# A nanobody against a DUF7831 protein

Our target is a DUF7831 domain-containing protein from Hyphomicrobiales, and the sequence shown may be just one domain of it. The binding site is a mostly helical surface, with hydrophobic side chains among charged ones and loop residues along one edge.

Target sequence: MPIRRETYITRQMLQNEPDTLFVFSDTLIGKGSDGHAQEMRGEPNAVGIPTKKLPTMDPSAFFVDGDEGFFLLAAEPPFRRLTTHLQAGGIVVWPAAGIGTGAADLQTRAPIIWARLERAREILFAWQ

The binder is a nanobody of 120 residues.

Starting sequence: DVQLVESGGGLVQPGGSLRLSCAASGDTSNIYMMGWYRQAPGKQRELVATILSWGLADYADSVKGRFTISRDNAKNTVYLQMNSLRPEDTAVYYCNAKKAISRGRGKDYWGQGTLVTVSS

Predicted complex (target, then binder):
Amino acid sequence: MPIRRETYITRQMLQNEPDTLFVFSDTLIGKGSDGHAQEMRGEPNAVGIPTKKLPTMDPSAFFVDGDEGFFLLAAEPPFRRLTTHLQAGGIVVWPAAGIGTGAADLQTRAPIIWARLERAREILFAWQ
Amino acid sequence: DVQLVESGGGLVQPGGSLRLSCAASGDTSNIYMMGWYRQAPGKQRELVATILSWGLADYADSVKGRFTISRDNAKNTVYLQMNSLRPEDTAVYYCNAKKAISRGRGKDYWGQGTLVTVSS
Repeated sequence: MPIRRETYITRQMLQNEPDTLFVFSDTLIGKGSDGHAQEMRGEPNAVGIPTKKLPTMDPSAFFVDGDEGFFLLAAEPPFRRLTTHLQAGGIVVWPAAGIGTGAADLQTRAPIIWARLERAREILFAWQ
Repeated sequence: DVQLVESGGGLVQPGGSLRLSCAASGDTSNIYMMGWYRQAPGKQRELVATILSWGLADYADSVKGRFTISRDNAKNTVYLQMNSLRPEDTAVYYCNAKKAISRGRGKDYWGQGTLVTVSS
């Protein structure tokens, strides 16, 4: 199966499957240890999708819909990597809880960005 | 600071095909989305298709299955392949680019338009 859903993702899983890409919710600056980032950041096969600007809980750390352009620009490299990997027959692991669903809470804070992210995920999953 | 130049419009019979091109020039950094809109006489401009910088495309319901948007990032050019054309597709077709800026969702840039006429 080209797309796998996993509830619990550990650093050991990434290390045991170096040819599989594992997706997590990231920040624009590529820092922080919220959610799966704690297990995944730093591994060569970890793919971060920016769902927050910064790793803090300050209001300025969150995306709002006025940030749509910045989000889409920042999301391009990870989605391009995932798409290329799937086209080559690779496997992608997507967290069962989803992306942008934890502290980022994109559905509430940035519903237009959420719709863009979900549409991109739908297209990616259609590879199954 | 972005210039968009459309080409490829013309007269075609119903059922025919056309391919529109839109070349972007100038400061094309931070363009996150390009697309095609159309405006028929006496009507509002309407969305036809959009494409993100990494190739994710979306379409208006009225053109799904008939039109295909594609992008050549090396040339900063988007294309609209229009198949199975109908008289109701007659319109001026405009290229759009959305560029991320410090405020709002971004700035829209528009081409001058290219006329597509579908008539027997």

Numbering runs sequentially along each chain and follows no antibody scheme. Every structure here is a prediction, and each effect comes from comparing computed interfaces, not from measurement.

At the start, the binder's Asn30, Tyr32 and Ala100 cover the target patch formed by Gly69, Phe70, Leu72 and Leu73. In CDR2, Leu52 and Trp54 meet target Leu72, with the tryptophan extending to Phe79, while Leu56 lies against target Ala120 and Ile123. Binder Ser53 hydrogen-bonds to target Glu76 and Arg80, and binder Asp58 pairs with target Arg119.

All substitutions are in the binder. We compare each variant with the reference, meaning the best design so far.

## The CDR2 flank and the CDR3 tip

We begin with D58Y, which the calculation strongly disfavors. Asp58 in CDR2 forms a salt bridge with target Arg119, and with tyrosine there, the binder cannot be placed reliably. A large neutral ring cannot replace that charge pairing, which is a plausible cause. We keep the aspartate.

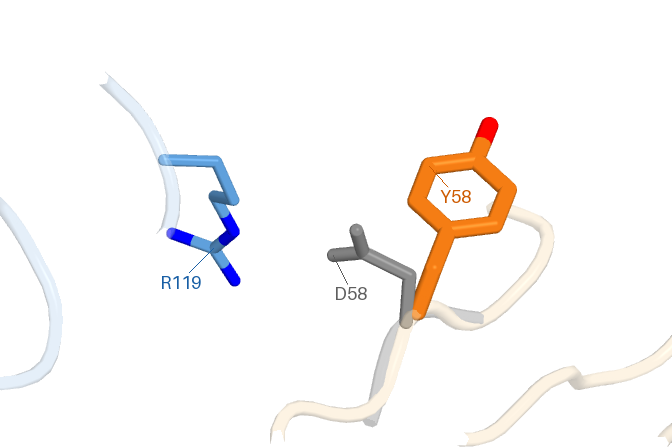
D58Y near target Arg119, overlaid on the earlier pose, with the old side chain gray, the new one orange and target residues blue. These views use one predicted model apiece and draw its polar contacts as dashes; the text counts only contacts that most of the models share.

R105S, in CDR3, scores level with the reference and is not retained. Arginine and serine both just graze target Gly66, so the long charged side chain seems to contribute little.

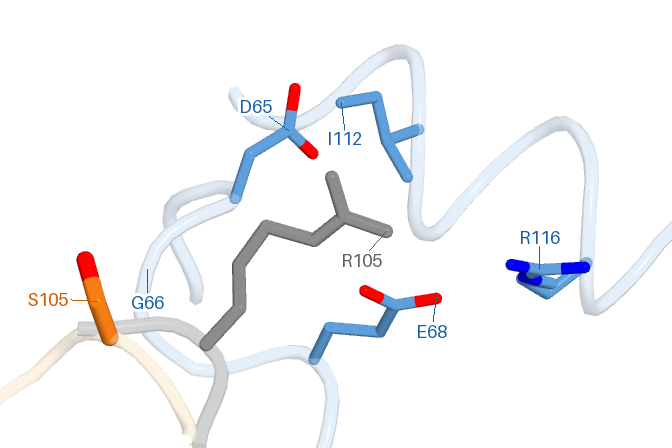
R105S with target Asp65, Gly66, Glu68, Ile112 and Arg116.

R103P is favored by the calculation and becomes the reference. The arginine has no consistent partner, whereas proline rests against target Phe70. Nearby, the binder's Gly104 gains a backbone hydrogen bond to target Asp67, and its Arg105 bonds to target Gly66, backbone to backbone. Binder Tyr32 also picks up a hydrogen bond to target Glu68.

CDR2 gives something up: Ser53 loses its bonds to target Glu76 and Arg80, and Trp54 leaves target Leu72. Proline restricts the backbone and offers a nonpolar ring, so it may help settle CDR3 against the target.

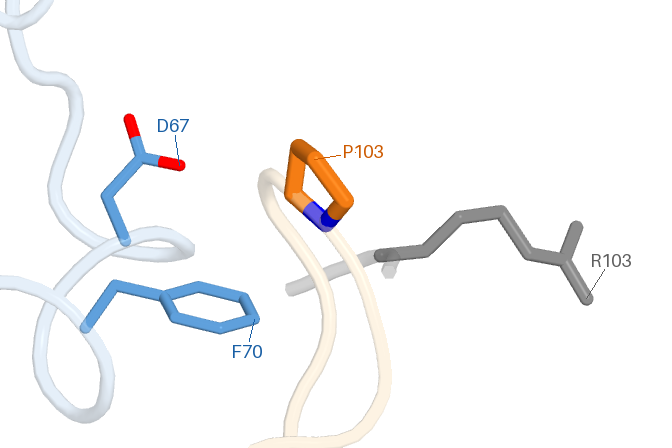
R103P with target Asp67 and Phe70, the old binder overlaid on the new pose.

## CDR1 and its neighbors

M33E is expected to enhance affinity, and we carry it forward alongside Pro103. Methionine in CDR1 merely lies against target Arg116, while glutamate forms a salt bridge with it. The two side chains have similar reach, so the added complementary charge is the likely benefit. The CDR2 contacts of Ser53 and Trp54 return as well, although Tyr32 gives up its bond to target Glu68.

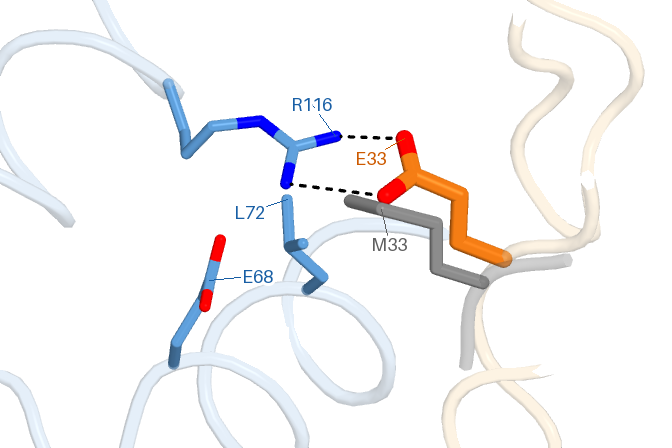
M33E with target Glu68, Leu72 and Arg116.

The combination Y32R + S53K + D58R scores far below the reference and is discarded. It yields no dependable binding geometry. It removes the tyrosine covering target Gly69, Leu72 and Leu73, the serine bonded to target Glu76 and Arg80, and the aspartate paired with target Arg119. Adding positive charges near the target's arginines could cause repulsion, but we cannot divide the blame among the substitutions.

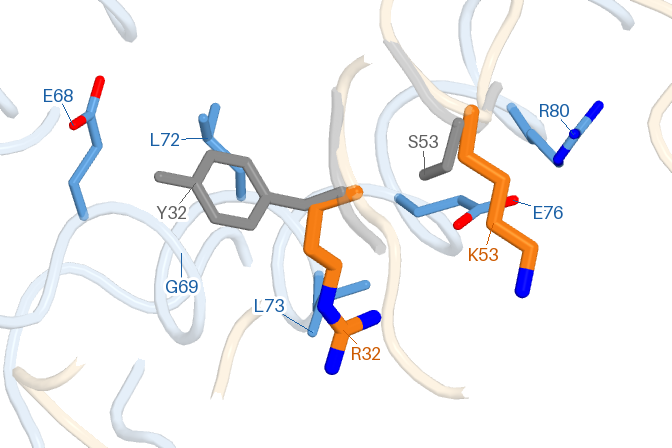
Y32R and S53K overlaid on the earlier pose, with target Glu68, Gly69, Leu72, Leu73, Glu76 and Arg80.

On its own, Y32T is strongly disfavored, so tyrosine stays. Threonine still reaches target Leu72 and Leu73, but no longer covers Gly69. CDR3 also shifts: Pro103 sits more firmly on target Phe70, and a bond from Gly104 to target Gly66 replaces the loop's earlier backbone bonds.

A glycine in a helix leaves an open spot that a flat ring can cover closely. Threonine is probably too short to do that job.

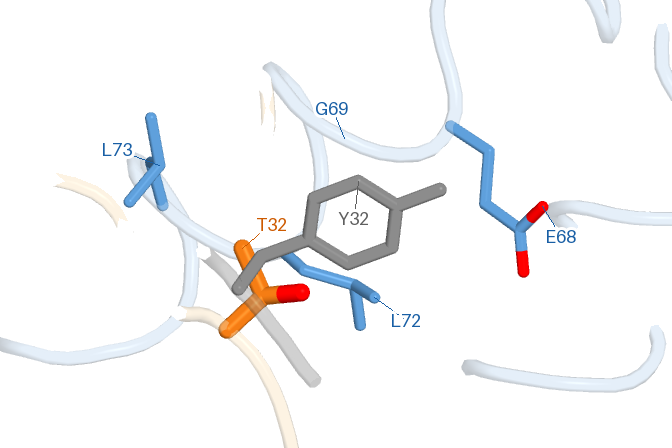
Y32T with target Glu68, Gly69, Leu72 and Leu73.

## The rim around CDR3 and CDR1

With I101E + P103R + G104A, the calculation sees essentially no difference, and the reference stands. Position 101 only brushes target Phe70, before and after. Proline's light contact with target Asp67 and Phe70 gives way to an arginine skimming Gly66. Ala104 also skims that glycine, and the backbone bonds from binder positions 104 and 105 disappear.

Notice that arginine returns to position 103 at no net cost. In this setting proline is not indispensable, though the accompanying substitutions could mask a loss.

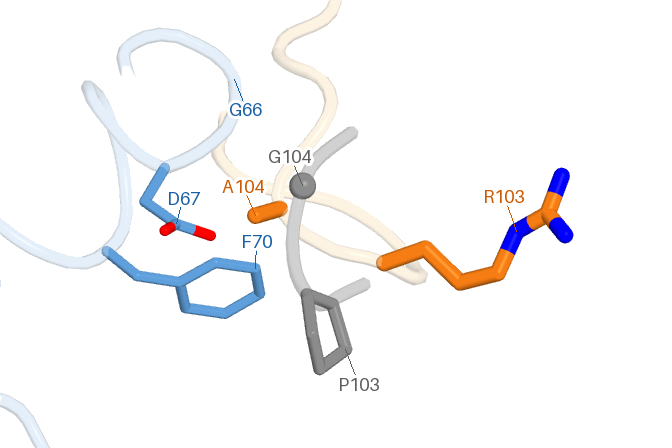
G104A and P103R with target Gly66, Asp67 and Phe70.

R105L leaves predicted affinity about where it is and is not adopted. The backbone bond to target Gly66 fades to a glancing contact, which suggests that this bond carries little weight.

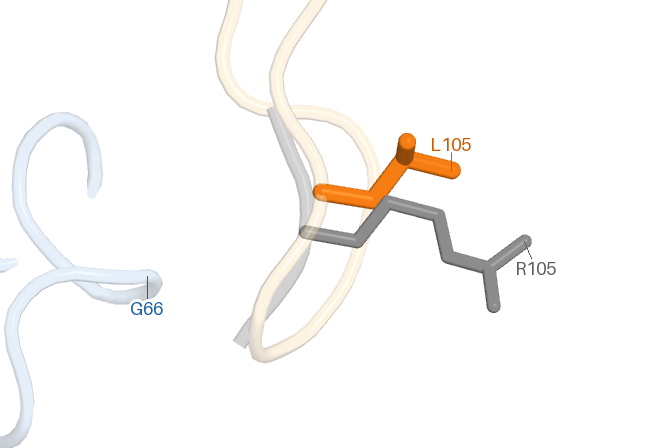
R105L beside target Gly66.

T28I, in CDR1, is neither favored nor disfavored. Neither side chain makes lasting contact with the target, so the added hydrophobic surface presumably has nothing to cover. We keep threonine.

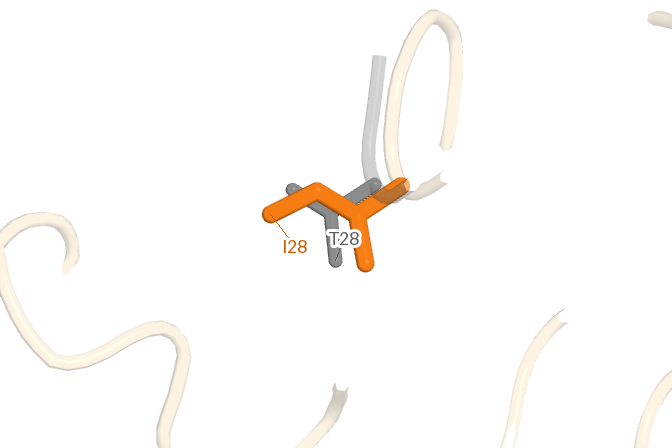
T28I, with no target residue close enough to be drawn.

Back in CDR3, S102R scores on a par with the reference and is set aside. Serine and arginine each make only marginal contact with target Phe70, and the new charge finds no partner.

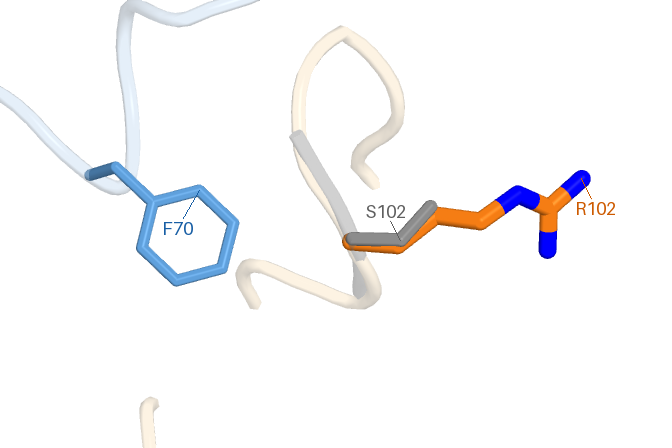
S102R beside target Phe70.

G106S is also neutral in the calculation, and glycine remains. The faint contact with target Gly66 vanishes, along with the backbone bond from binder Arg105. Again, that bond looks expendable.

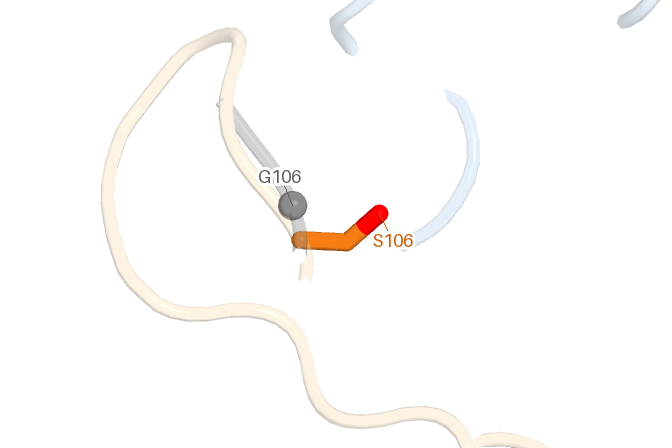
G106S, with no target residue near enough to show.

G104T is expected to reduce affinity, so we leave it behind. Threonine sits loosely by target Gly66 and Asp67, and the backbone bonds from binder positions 104 and 105 are gone. Those losses do not explain the result, since the Ala104 combination loses the same bonds without penalty. Perhaps a side chain branched so close to the backbone suits this loop less well than glycine or alanine.

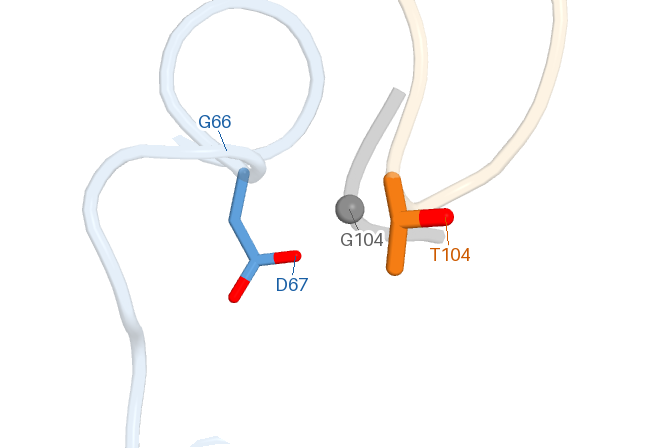
G104T with target Gly66 and Asp67.

For I31V, in CDR1, the calculation shows no appreciable change, and isoleucine stays. Both residues lie at the fringe of target Leu73. Binder Ser53 loses its backbone bond to target Arg80, apparently at little cost.

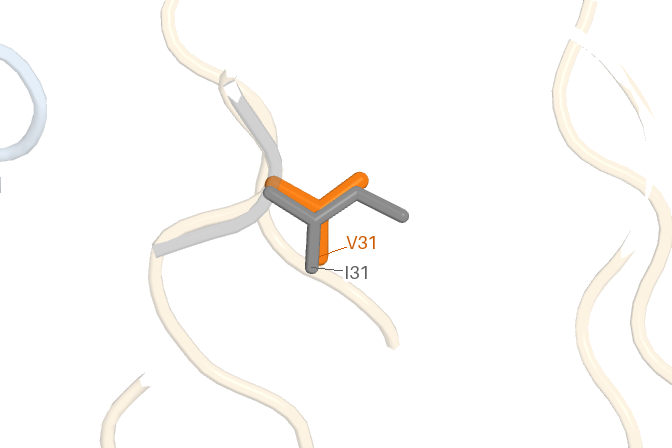
I31V, with no target residue within drawing range.

## The helical face

L56F + A100L + P103F scores above the reference and takes its place. In CDR2, Phe56 keeps leucine's contacts with target Ala120 and Ile123 and extends to Phe79 and Leu124. In CDR3, Leu100 keeps alanine's contacts with target Gly69 and Phe70 and adds Leu73. Phe103 lies against target Lys53 and Phe70, where proline has only a light hold on Asp67 and Phe70.

The backbone bonds from binder Gly104 and Arg105 are lost. Broader nonpolar burial probably outweighs them, but these substitutions arrive together and none can claim the gain alone.

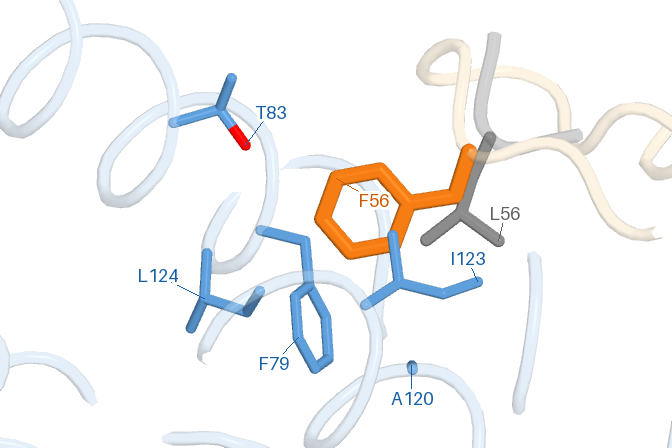
L56F with target Phe79, Thr83, Ala120, Ile123 and Leu124.

Y32S + S53D + G104L is strongly disfavored and is dropped. The prediction settles on no trustworthy arrangement, so we can only reason from the old contacts. Serine removes the ring over target Gly69, Leu72 and Leu73. Aspartate puts a negative charge where Ser53 bonds to target Glu76, and leucine adds bulk where Gly104 skirts target Gly66 and Asp67. Any of these could contribute.

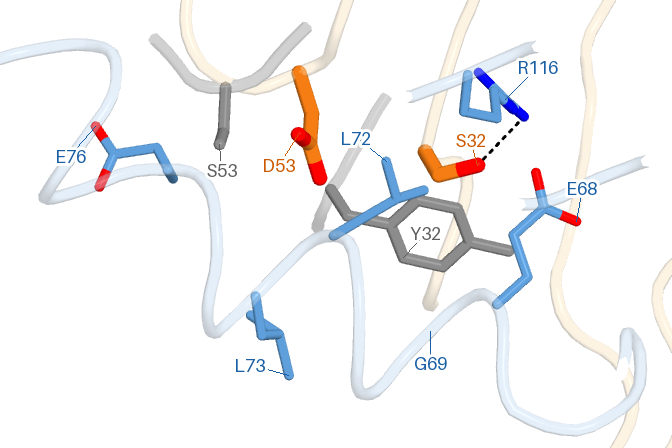
Y32S and S53D with target Glu68, Gly69, Leu72, Leu73, Glu76 and Arg116.

Y32D is expected to reduce affinity sharply, and the reference is unchanged. Here too, no reliable complex emerges. A short, charged side chain replaces the ring over target Gly69, Leu72 and Leu73, and is probably a poor match for that nonpolar patch. As with threonine, losing the broad ring is a likely part of the cost.

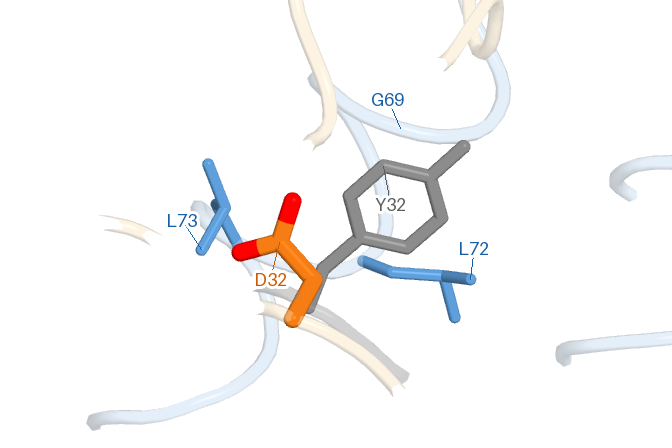
Y32D overlaid on the earlier pose, with target Gly69, Leu72 and Leu73.

## What this target wants from a binder

The best design overall carries M33E + L56F + A100L + R103F relative to the start, with position 103 having passed through proline. It scores far above the starting nanobody, and its interface is predicted with confidence.

Final sequence: DVQLVESGGGLVQPGGSLRLSCAASGDTSNIYEMGWYRQAPGKQRELVATILSWGFADYADSVKGRFTISRDNAKNTVYLQMNSLRPEDTAVYYCNAKKLISFGRGKDYWGQGTLVTVSS

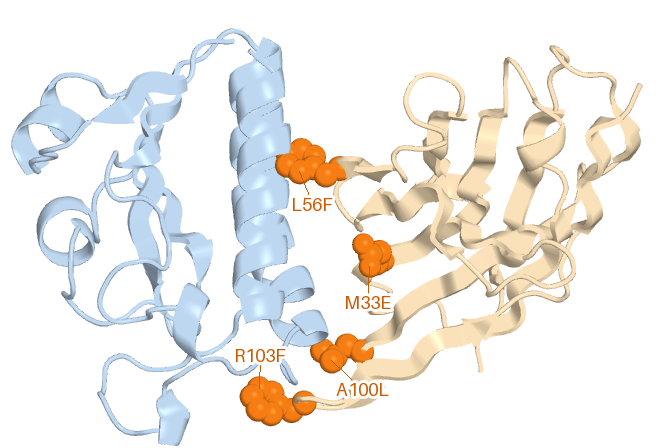
The final complex, with the target pale blue, the binder pale orange and side chains that differ from the start as orange spheres.

The predictions favor broad nonpolar coverage of the helices. Binder position 32 calls for a ring over target Gly69, Leu72 and Leu73, as every variant that replaces this tyrosine scores far lower. Asn30, Leu52 and Trp54 also cover this face, though they are never varied. As a group, larger hydrophobic residues are favored at binder positions 56, 100 and 103, reaching from target Phe79 and Leu124 across to Phe70 and Lys53.

The calculations also favor acidic partners for the target's arginines: binder Glu33 for Arg116 and binder Asp58 for Arg119. The framework's Lys64 puts a like charge near target Arg119, with an untested effect. Serine at binder position 53 suits target Glu76 and Arg80, although its replacements appear only in combinations.

The substitutions tried at binder positions 28, 31, 102, 105 and 106 make little predicted difference. What the predictions advise against is a small or charged residue at binder position 32, giving up the acid at 58, and threonine at 104.